# Tuning a nanobody against a DUF7660 protein

The target was a DUF7660 domain-containing protein from Actinomycetes, and the binder was a 119-residue nanobody. All structures and effects described here came from computation rather than experiment.

Target sequence: MDLDSQALNMSSRADLVEFLGGLADSFATHPERWQNANLPDFLNAWAAWLEDMDGYFQNRGESVPTSASWQLIAQMLLAARVYE

Starting nanobody: QVQLQESGGGLVQSGGSLRLSCAASRNFDAIQEYGWYRQAPGNQRELVASIFMFGETDYVDSVKGRFTISRDIAENTVYLQMNSLNPEDTAVYYCKGIRLRRSGIVDYWGKGTQVTVSS

Predicted structure:
């Protein structure tokens, strides 16, 4: 199951543990797909996404999350790879 | 700049199928939403189907059950599988990408591909 599908179907802490392993593997095999490919850039992008993400949910007609879920954590990690 | 290129259009008989492709030249993973739109002569461009950042999909009622939007991340490509086509589906089909950036929302449009359904 690809990372996007894992994030979409995420429901448990164990799912997030497995997802993180896959995320690490994706950097090892396809680093060129990561725009934020060092730790400071990744953390800054993560913070920027969290600051801006209300727009993403609102544009889809969805409620903005008010607390972290396992799924939201996976989603923000995927976004942090590429958010600018 | 991101460029979106559609392909796969053509002439098909009623009841037939076509698969459209939309390839992104770069930044495929950074675009939060891809959509297929269509425009028939004399009409406004209308949304047909969307696929969102994490793979969720949405469709207009007129194509539900007949069209499927999907993507291949490794190929940087979004697809529209169109089944059970009828003449009312005749249009130019456009791929759209919507990217959220700190500087604002940016839309990318392909040049379109013609789909013609004959009776």
């Amino acid at each position: 199951m690809d990372l996007d599908s894992q994030a979409l179907n995420m429901s448990s802490r164990a799912d997030l543990v497995e997802f993180l392993g896959g995320l690490a593997d994706s950097f090892a095999t396809h680093p060129e797909r990561w725009q934020n490919a060092n730790l400071p850039d990744f953390l800054n992008a993560w913070a920027a996404w969290l600051e801006d993400m209300d727009g993403y949910f609102q544009n889809r007609g969805e409620s903005v999350p008010t607390s972290a879920s396992w799924q939201l954590i996976a989603q923000m990690l995927l976004a942090a790879r590429v958010y600018e | 700049q991101v460029q979106l290129q559609e392909s796969g259009g053509g002439l098909v008989q009623s009841g037939g199928s076509l698969r459209l492709s939309c390839a992104a030249s770069r930044n495929f993973d950074a675009i939060q939403e891809y959509g297929w739109y269509r425009q028939a002569p004399g009409n406004q461009r209308e949304l047909v189907a969307s696929i969102f950042m994490f793979g969720e999909t949405d469709y207009v009622d007129s194509v539900k059950g007949r069209f499927t939007i999907s993507r291949d991340i490794a190929e940087n490509t979004v697809y529209l599988q169109m089944n059970s086509l009828n003449p009312e589906d005749t249009a130019v089909y456009y791929c759209k990408g919507i990217r959220l950036r700190r500087s604002g929302i940016v839309d990318y449009w392909g040049k379109g591909t013609q789909v013609t359904v004959s009776s």

Residues are numbered sequentially along each chain, not by an antibody scheme. The starting design lay against a largely helical surface. Its CDR1 loop reached target Arg33, Gln35 and Val82, while CDR2 covered target Tyr56, Arg60, Leu78 and Ala79. CDR3 met target Trp49 and gathered arginines around the target's terminal Glu84. Every substitution below was made in the nanobody.

## 1. Met53Lys

Binder Met53, in CDR2, packed against target Tyr56 and Ala79. Introduced into the starting design, Met53Lys produced a large loss in predicted binding. The mutant could not be placed on the target with confidence, so its contacts are unknown. A charged amine may have been a poor match for this nonpolar spot.

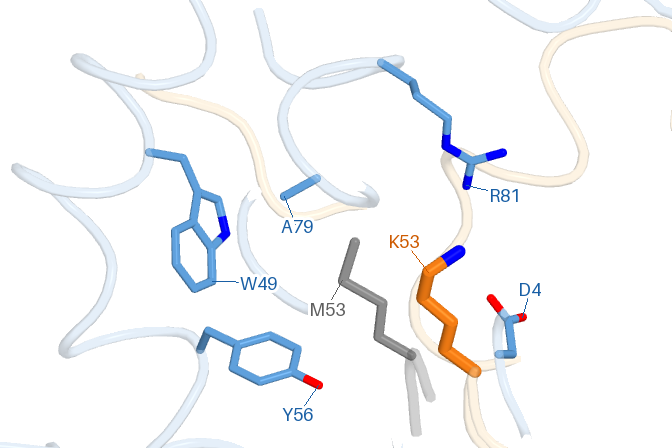
Met53Lys near target Trp49, Tyr56 and Ala79, with the old side chain gray, the new one orange and target residues blue. The close-ups each come from a single predicted structure, whose polar contacts are dashed; some don't hold up in repeat predictions, and the text doesn't count them.

## 2. Arg99Gln

Binder Arg99, in CDR3, formed a salt bridge with target Glu84. The verdict on Arg99Gln was improved predicted binding, and it was carried forward. Glutamine hydrogen-bonded to the same glutamate. That alone does not explain the gain, though with binder Arg101 also paired to Glu84, another positive charge may have been unnecessary.

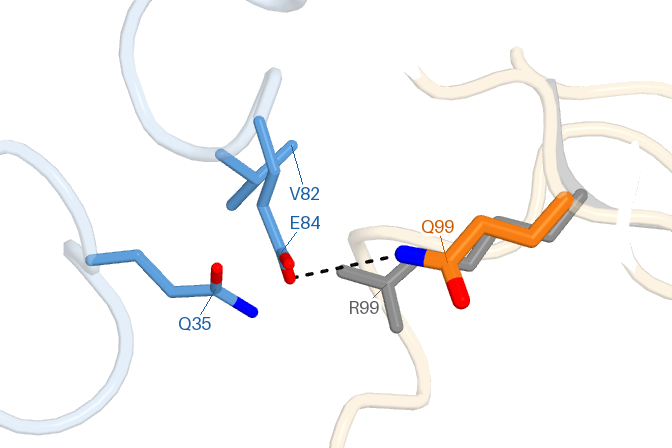
Arg99Gln near target Gln35, Val82 and Glu84.

## 3. Asp29Trp

Binder Asp29, in CDR1, made a salt bridge with target Arg33. The takeaway for Asp29Trp was that modelled binding deteriorated sharply. No reliable binding position emerged. Trading a small acid for a bulky ring plausibly sacrificed charge pairing and crowded the site.

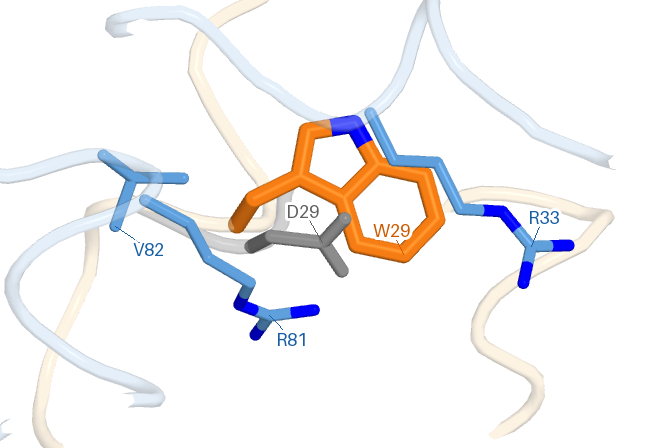
Asp29Trp near target Arg33, Arg81 and Val82.

## 4. Phe54Trp

Binder Phe54, in CDR2, rested on target Tyr56, Gln75 and Leu78. With Phe54Trp, the nanobody was expected to bind less strongly. Tryptophan kept those partners, reached target Asp4 and Leu8, and hydrogen-bonded to Tyr56. However, binder Met53 lost its packing, suggesting that the larger ring disturbed the loop's fit.

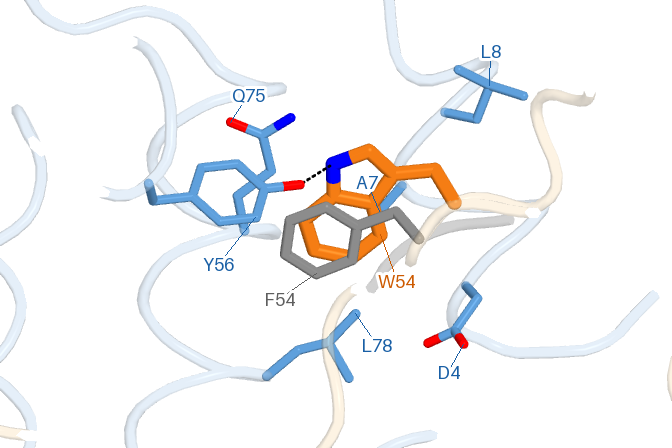
Phe54Trp near target Asp4, Leu8, Tyr56, Gln75 and Leu78.

## 5. Asp29Glu and Leu100Met

Binder Asp29 paired with target Arg33, and CDR3's Leu100 now leaned on target Tyr83. The form carrying Asp29Glu and Leu100Met was predicted to grip more tightly, and it became the best design so far.

The longer Glu29 bridged both target Arg33 and Arg81, while the flexible Met100 spread across target Trp49, Asp52 and Tyr83. Binder Arg102 gave up its salt bridges to target Glu51 and Asp52 and hydrogen-bonded to the backbone of target Asn44. Either substitution, or both, could have supplied the gain.

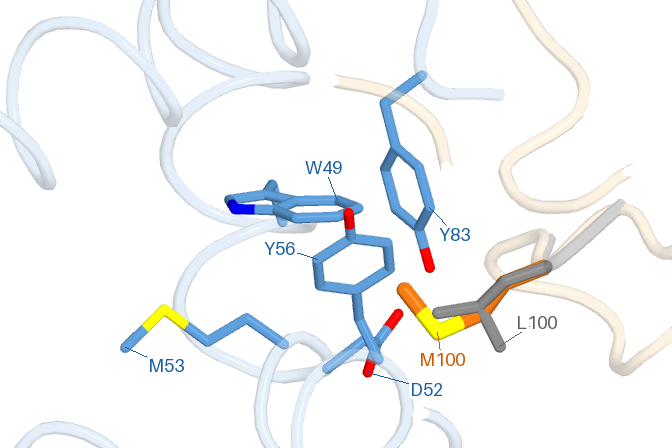
Leu100Met near target Trp49, Asp52 and Tyr83.

## 6. Phe52Tyr

Binder Phe52, in CDR2, lay against target Arg60. Introduced into the best design so far, Phe52Tyr produced no net change in predicted binding and was not kept. Tyrosine packed on the same arginine, its hydroxyl apparently adding little.

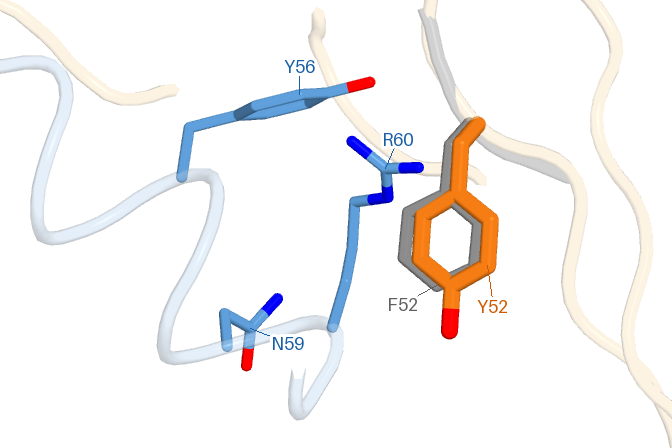
Phe52Tyr near target Tyr56, Asn59 and Arg60.

## 7. Glu56Pro

Binder Glu56, in CDR2, packed on target Leu8 and Arg60 and formed a salt bridge with the latter. The verdict on Glu56Pro was essentially unchanged predicted binding, so glutamate stayed.

Proline preserved the packing without the charge. Elsewhere, binder Met53 lost contacts while Phe54 and Arg102 gained some. The salt bridge seemed dispensable here, perhaps because those shifts compensated.

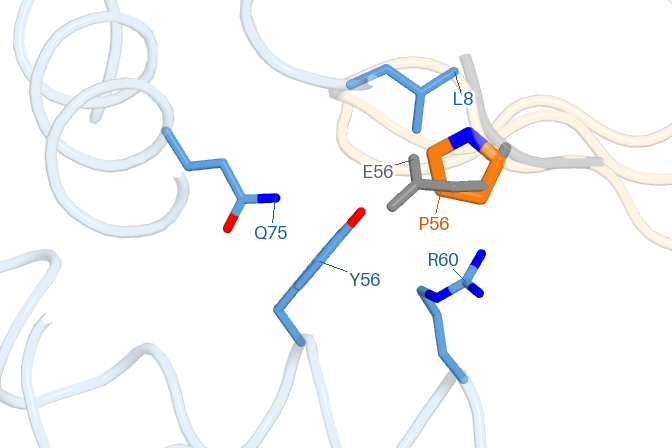
Glu56Pro near target Leu8, Tyr56 and Arg60.

## 8. Glu56Gln and Arg101Gly

Binder Glu56 engaged target Leu8 and Arg60, while CDR3's Arg101 packed and paired with target Glu84. The takeaway for Glu56Gln with Arg101Gly was that computed binding deteriorated greatly.

Gln56 kept Leu8 but, unlike proline, let go of Arg60 entirely. Gly101 only grazed target Asp52, Tyr83 and Glu84. Both sites lost contacts, so neither substitution can take the blame alone.

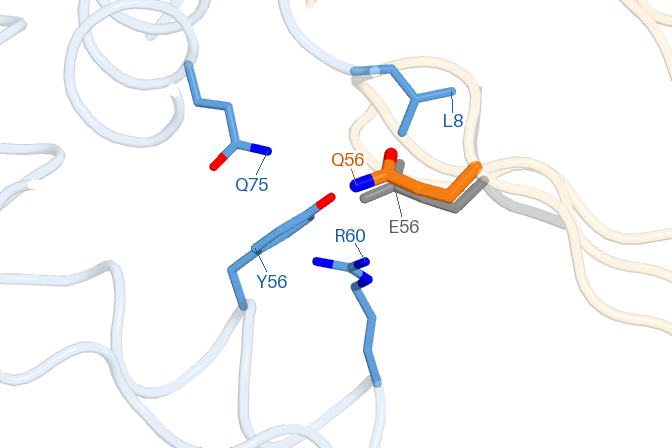
Glu56Gln near target Leu8, Tyr56 and Arg60.

## 9. Glu29Met

Binder Glu29 bridged target Arg33 and Arg81. With Glu29Met, the nanobody was expected to bind less strongly. Methionine packed on target Arg33 and Val82, but nonpolar contact apparently could not replace an acid between the arginines.

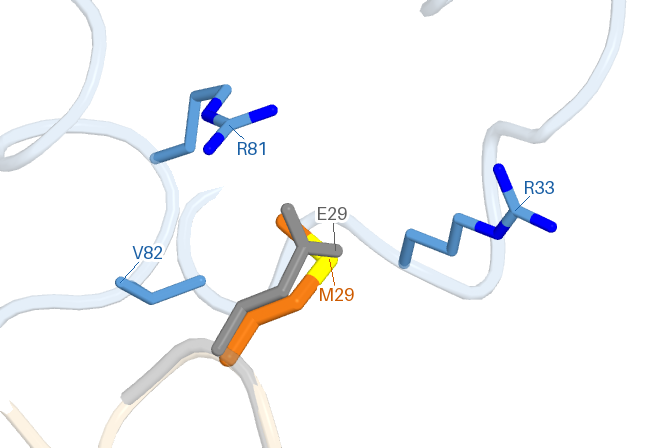
Glu29Met near target Arg33, Arg81 and Val82.

## 10. Glu29Ile and Glu56Gln

Binder Glu29 paired with target Arg33 and Arg81, and binder Glu56 with target Arg60. The form carrying Glu29Ile and Glu56Gln gripped far less tightly in the model.

Ile29 packed on target Arg33 and Val82, while Gln56 again retained only target Leu8. Removing acids from both arginine sites probably hurt, although Glu56Gln was never tested alone.

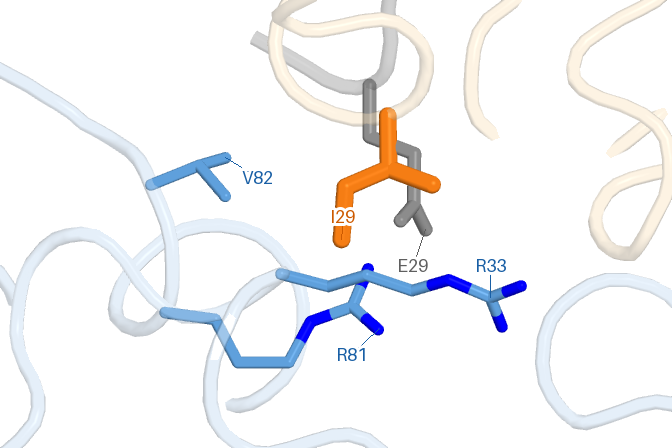
Glu29Ile near target Arg33, Arg81 and Val82.

## 11. Phe54Trp in the updated design

Binder Phe54 still sat on target Tyr56, Gln75 and Leu78, now with Glu29 and Met100 in place. Introduced into this design, Phe54Trp produced a loss in predicted binding.

This time tryptophan lost Tyr56, and binder Glu33 and Arg102 dropped their hydrogen bonds to target Asn59 and Asn44. The details differed from the earlier attempt, but both suggested that the ring was too large.

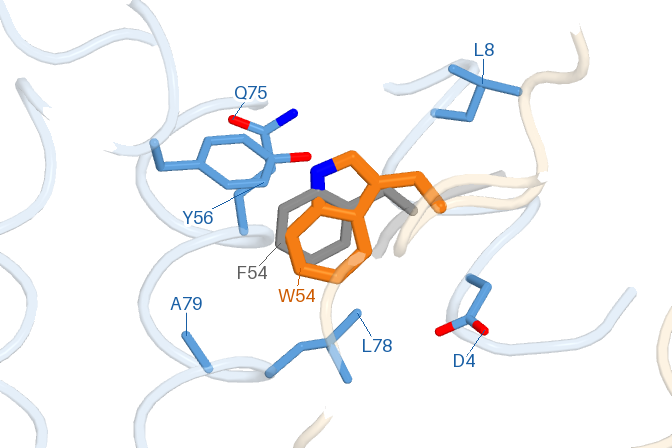
Phe54Trp near target Tyr56, Gln75 and Leu78.

## 12. Met53Asp

Binder Met53 lay on target Tyr56 and Ala79. The verdict on Met53Asp was reduced predicted binding.

Aspartate hydrogen-bonded to Tyr56 and formed a salt bridge with target Arg60, but it left Ala79, and binder Phe52 came off Arg60. With lysine also faring poorly, the position seemed to prefer a nonpolar side chain to either charge.

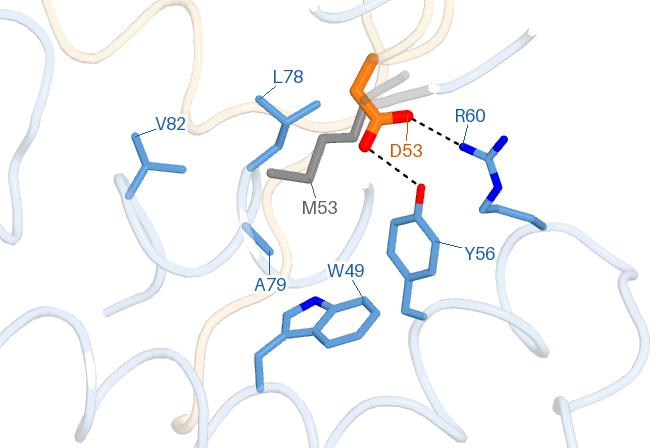
Met53Asp near target Tyr56, Arg60 and Ala79.

## 13. Ile98Phe

Binder Ile98, in CDR3, had no consistent contact with the target. The takeaway for Ile98Phe was that predicted binding improved, making this the best design so far.

The ring reached target Asn59. Binder Met100 shifted from target Trp49 toward Gly55 and Tyr56, while binder Phe54 picked up Trp49. The larger side chain probably filled unused space and helped its neighbours settle.

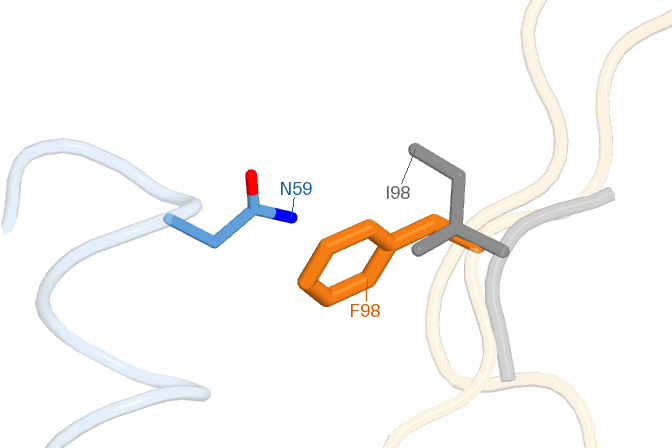
Ile98Phe near target Asn59.

## 14. Phe52Asn

Binder Phe52 now packed on both target Tyr56 and Arg60. With Phe52Asn, the nanobody was expected to bind less strongly.

Asparagine touched Arg60 and hydrogen-bonded to Tyr56, but binder Met53 and Phe54 lost target Trp49. A small amide probably supported the loop less well than a broad ring.

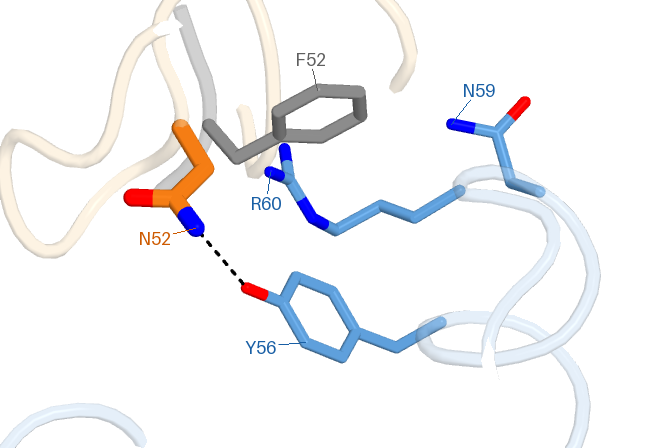
Phe52Asn near target Tyr56, Asn59 and Arg60.

## 15. Phe52Tyr in the updated design

With Phe98 present, binder Phe52 lay against target Tyr56 and Arg60. The Phe52Tyr form was predicted to grip about as tightly and was not adopted. Tyrosine kept the same partners, again suggesting that the ring was what mattered.

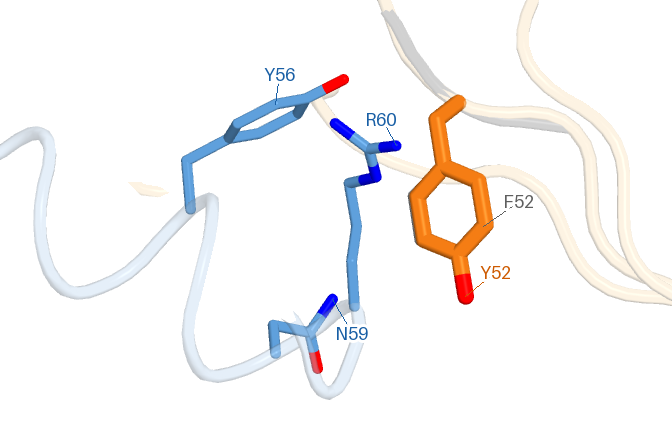
Phe52Tyr near target Tyr56, Asn59 and Arg60.

## 16. Phe52Gln

The same binder Phe52, on target Tyr56 and Arg60, was next changed to glutamine. Introduced into the best design so far, Phe52Gln produced a large loss in predicted binding.

Glutamine retained only Arg60, and binder Met53 also lost target Tyr56. As with asparagine, binder Glu56 ended up near the like-charged target Glu62. Both amides pointed to a need for an aromatic ring.

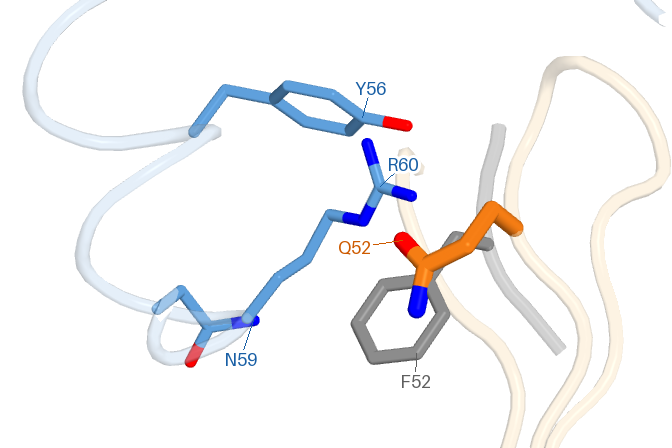
Phe52Gln near target Tyr56, Asn59 and Arg60.

## 17. Glu29Asp

Binder Glu29 bridged target Arg33 and Arg81 but also sat near the negative target Asp4. The verdict on Glu29Asp was roughly unchanged predicted binding, and glutamate remained.

Aspartate lost Arg81 but escaped Asp4, and binder framework residues Ile73 and Asn76 gained hydrogen bonds to Arg33. Charge seemed to matter more than length. This hints that Leu100Met drove the gain in mutant 5, although the background had since changed.

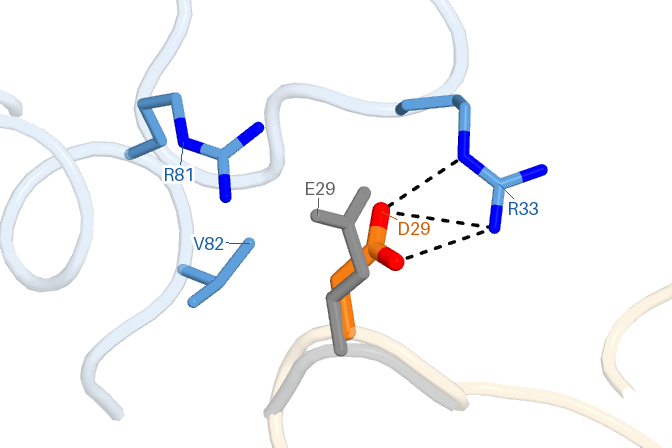
Glu29Asp near target Arg33, Arg81 and Val82.

## 18. Arg102Tyr

Binder Arg102, in CDR3, packed on target Ala48 and Glu84, hydrogen-bonded to the backbone of target Asn44, and paired backbone to backbone with Glu84. The takeaway for Arg102Tyr was that modelled binding deteriorated.

Tyrosine preserved the packing and backbone pairing but lost Asn44, and binder Arg101 stopped packing on Glu84. Arginine's long reach and hydrogen-bonding tip probably suited this site better.

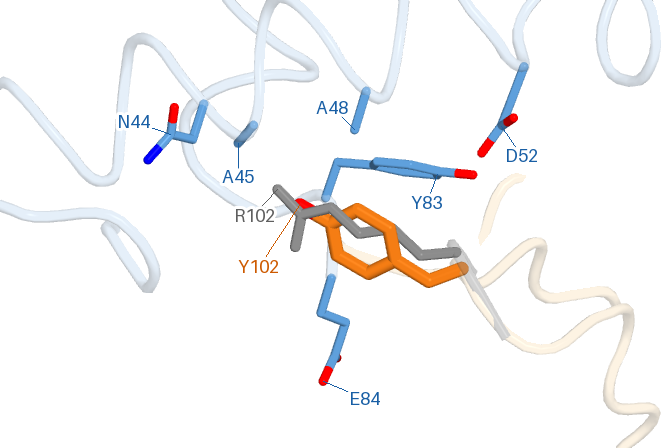
Arg102Tyr near target Asn44, Ala48 and Glu84.

## 19. Phe54Gln

Binder Phe54 was nestled against target Trp49, Tyr56, Gln75 and Leu78. With Phe54Gln, the nanobody was expected to bind less strongly.

Glutamine left that patch for target Asp4 and Leu8, and binder Glu29 lost its salt bridge to target Arg33. A polar side chain apparently could not anchor the loop as phenylalanine had.

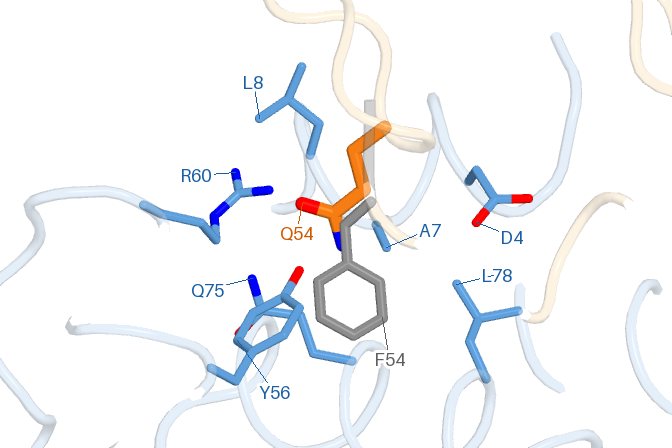
Phe54Gln near target Asp4, Leu8, Tyr56, Gln75 and Leu78.

## The best design

The best design overall was mutant 13, carrying Asp29Glu, Ile98Phe, Arg99Gln and Leu100Met. Its predicted binding was far better than the starting design's, and its interface was modelled with confidence.

Final sequence: QVQLQESGGGLVQSGGSLRLSCAASRNFEAIQEYGWYRQAPGNQRELVASIFMFGETDYVDSVKGRFTISRDIAENTVYLQMNSLNPEDTAVYYCKGFQMRRSGIVDYWGKGTQVTVSS

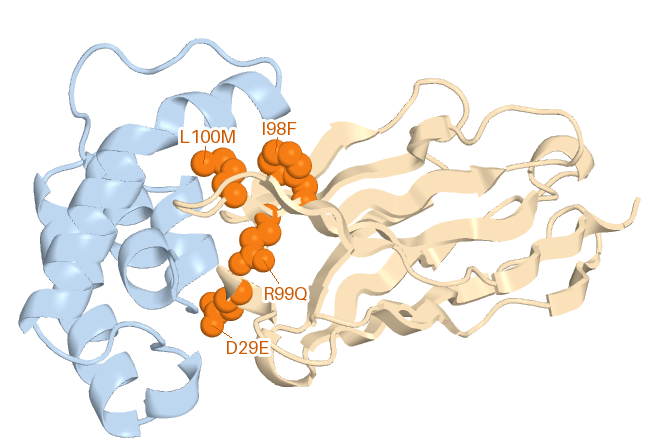
The final complex, with the target pale blue, the binder pale orange and side chains that differ from the start shown as orange spheres.

## What this target wants

The predictions favored well-fitted nonpolar packing around target Trp49, Tyr56 and Leu78. In the binder, that meant phenylalanine or tyrosine at 52, methionine at 53 and phenylalanine at 54. They argued against amides at 52 or 54, either charge at 53, and the bulk of tryptophan at 54, even when these added hydrogen bonds or salt bridges.

At binder position 29, they favored an acid of either length facing target Arg33 over a hydrophobic residue. Position 56 accepted glutamate or proline, both of which stayed against target Arg60, whereas glutamine appeared only in poorly performing pairs.

In CDR3, the predictions favored phenylalanine at 98 against target Asn59, glutamine at 99 beside target Glu84, and arginine at 102 reaching target Asn44. Methionine at 100 and arginine at 101 also looked worth keeping, though neither position was changed on its own.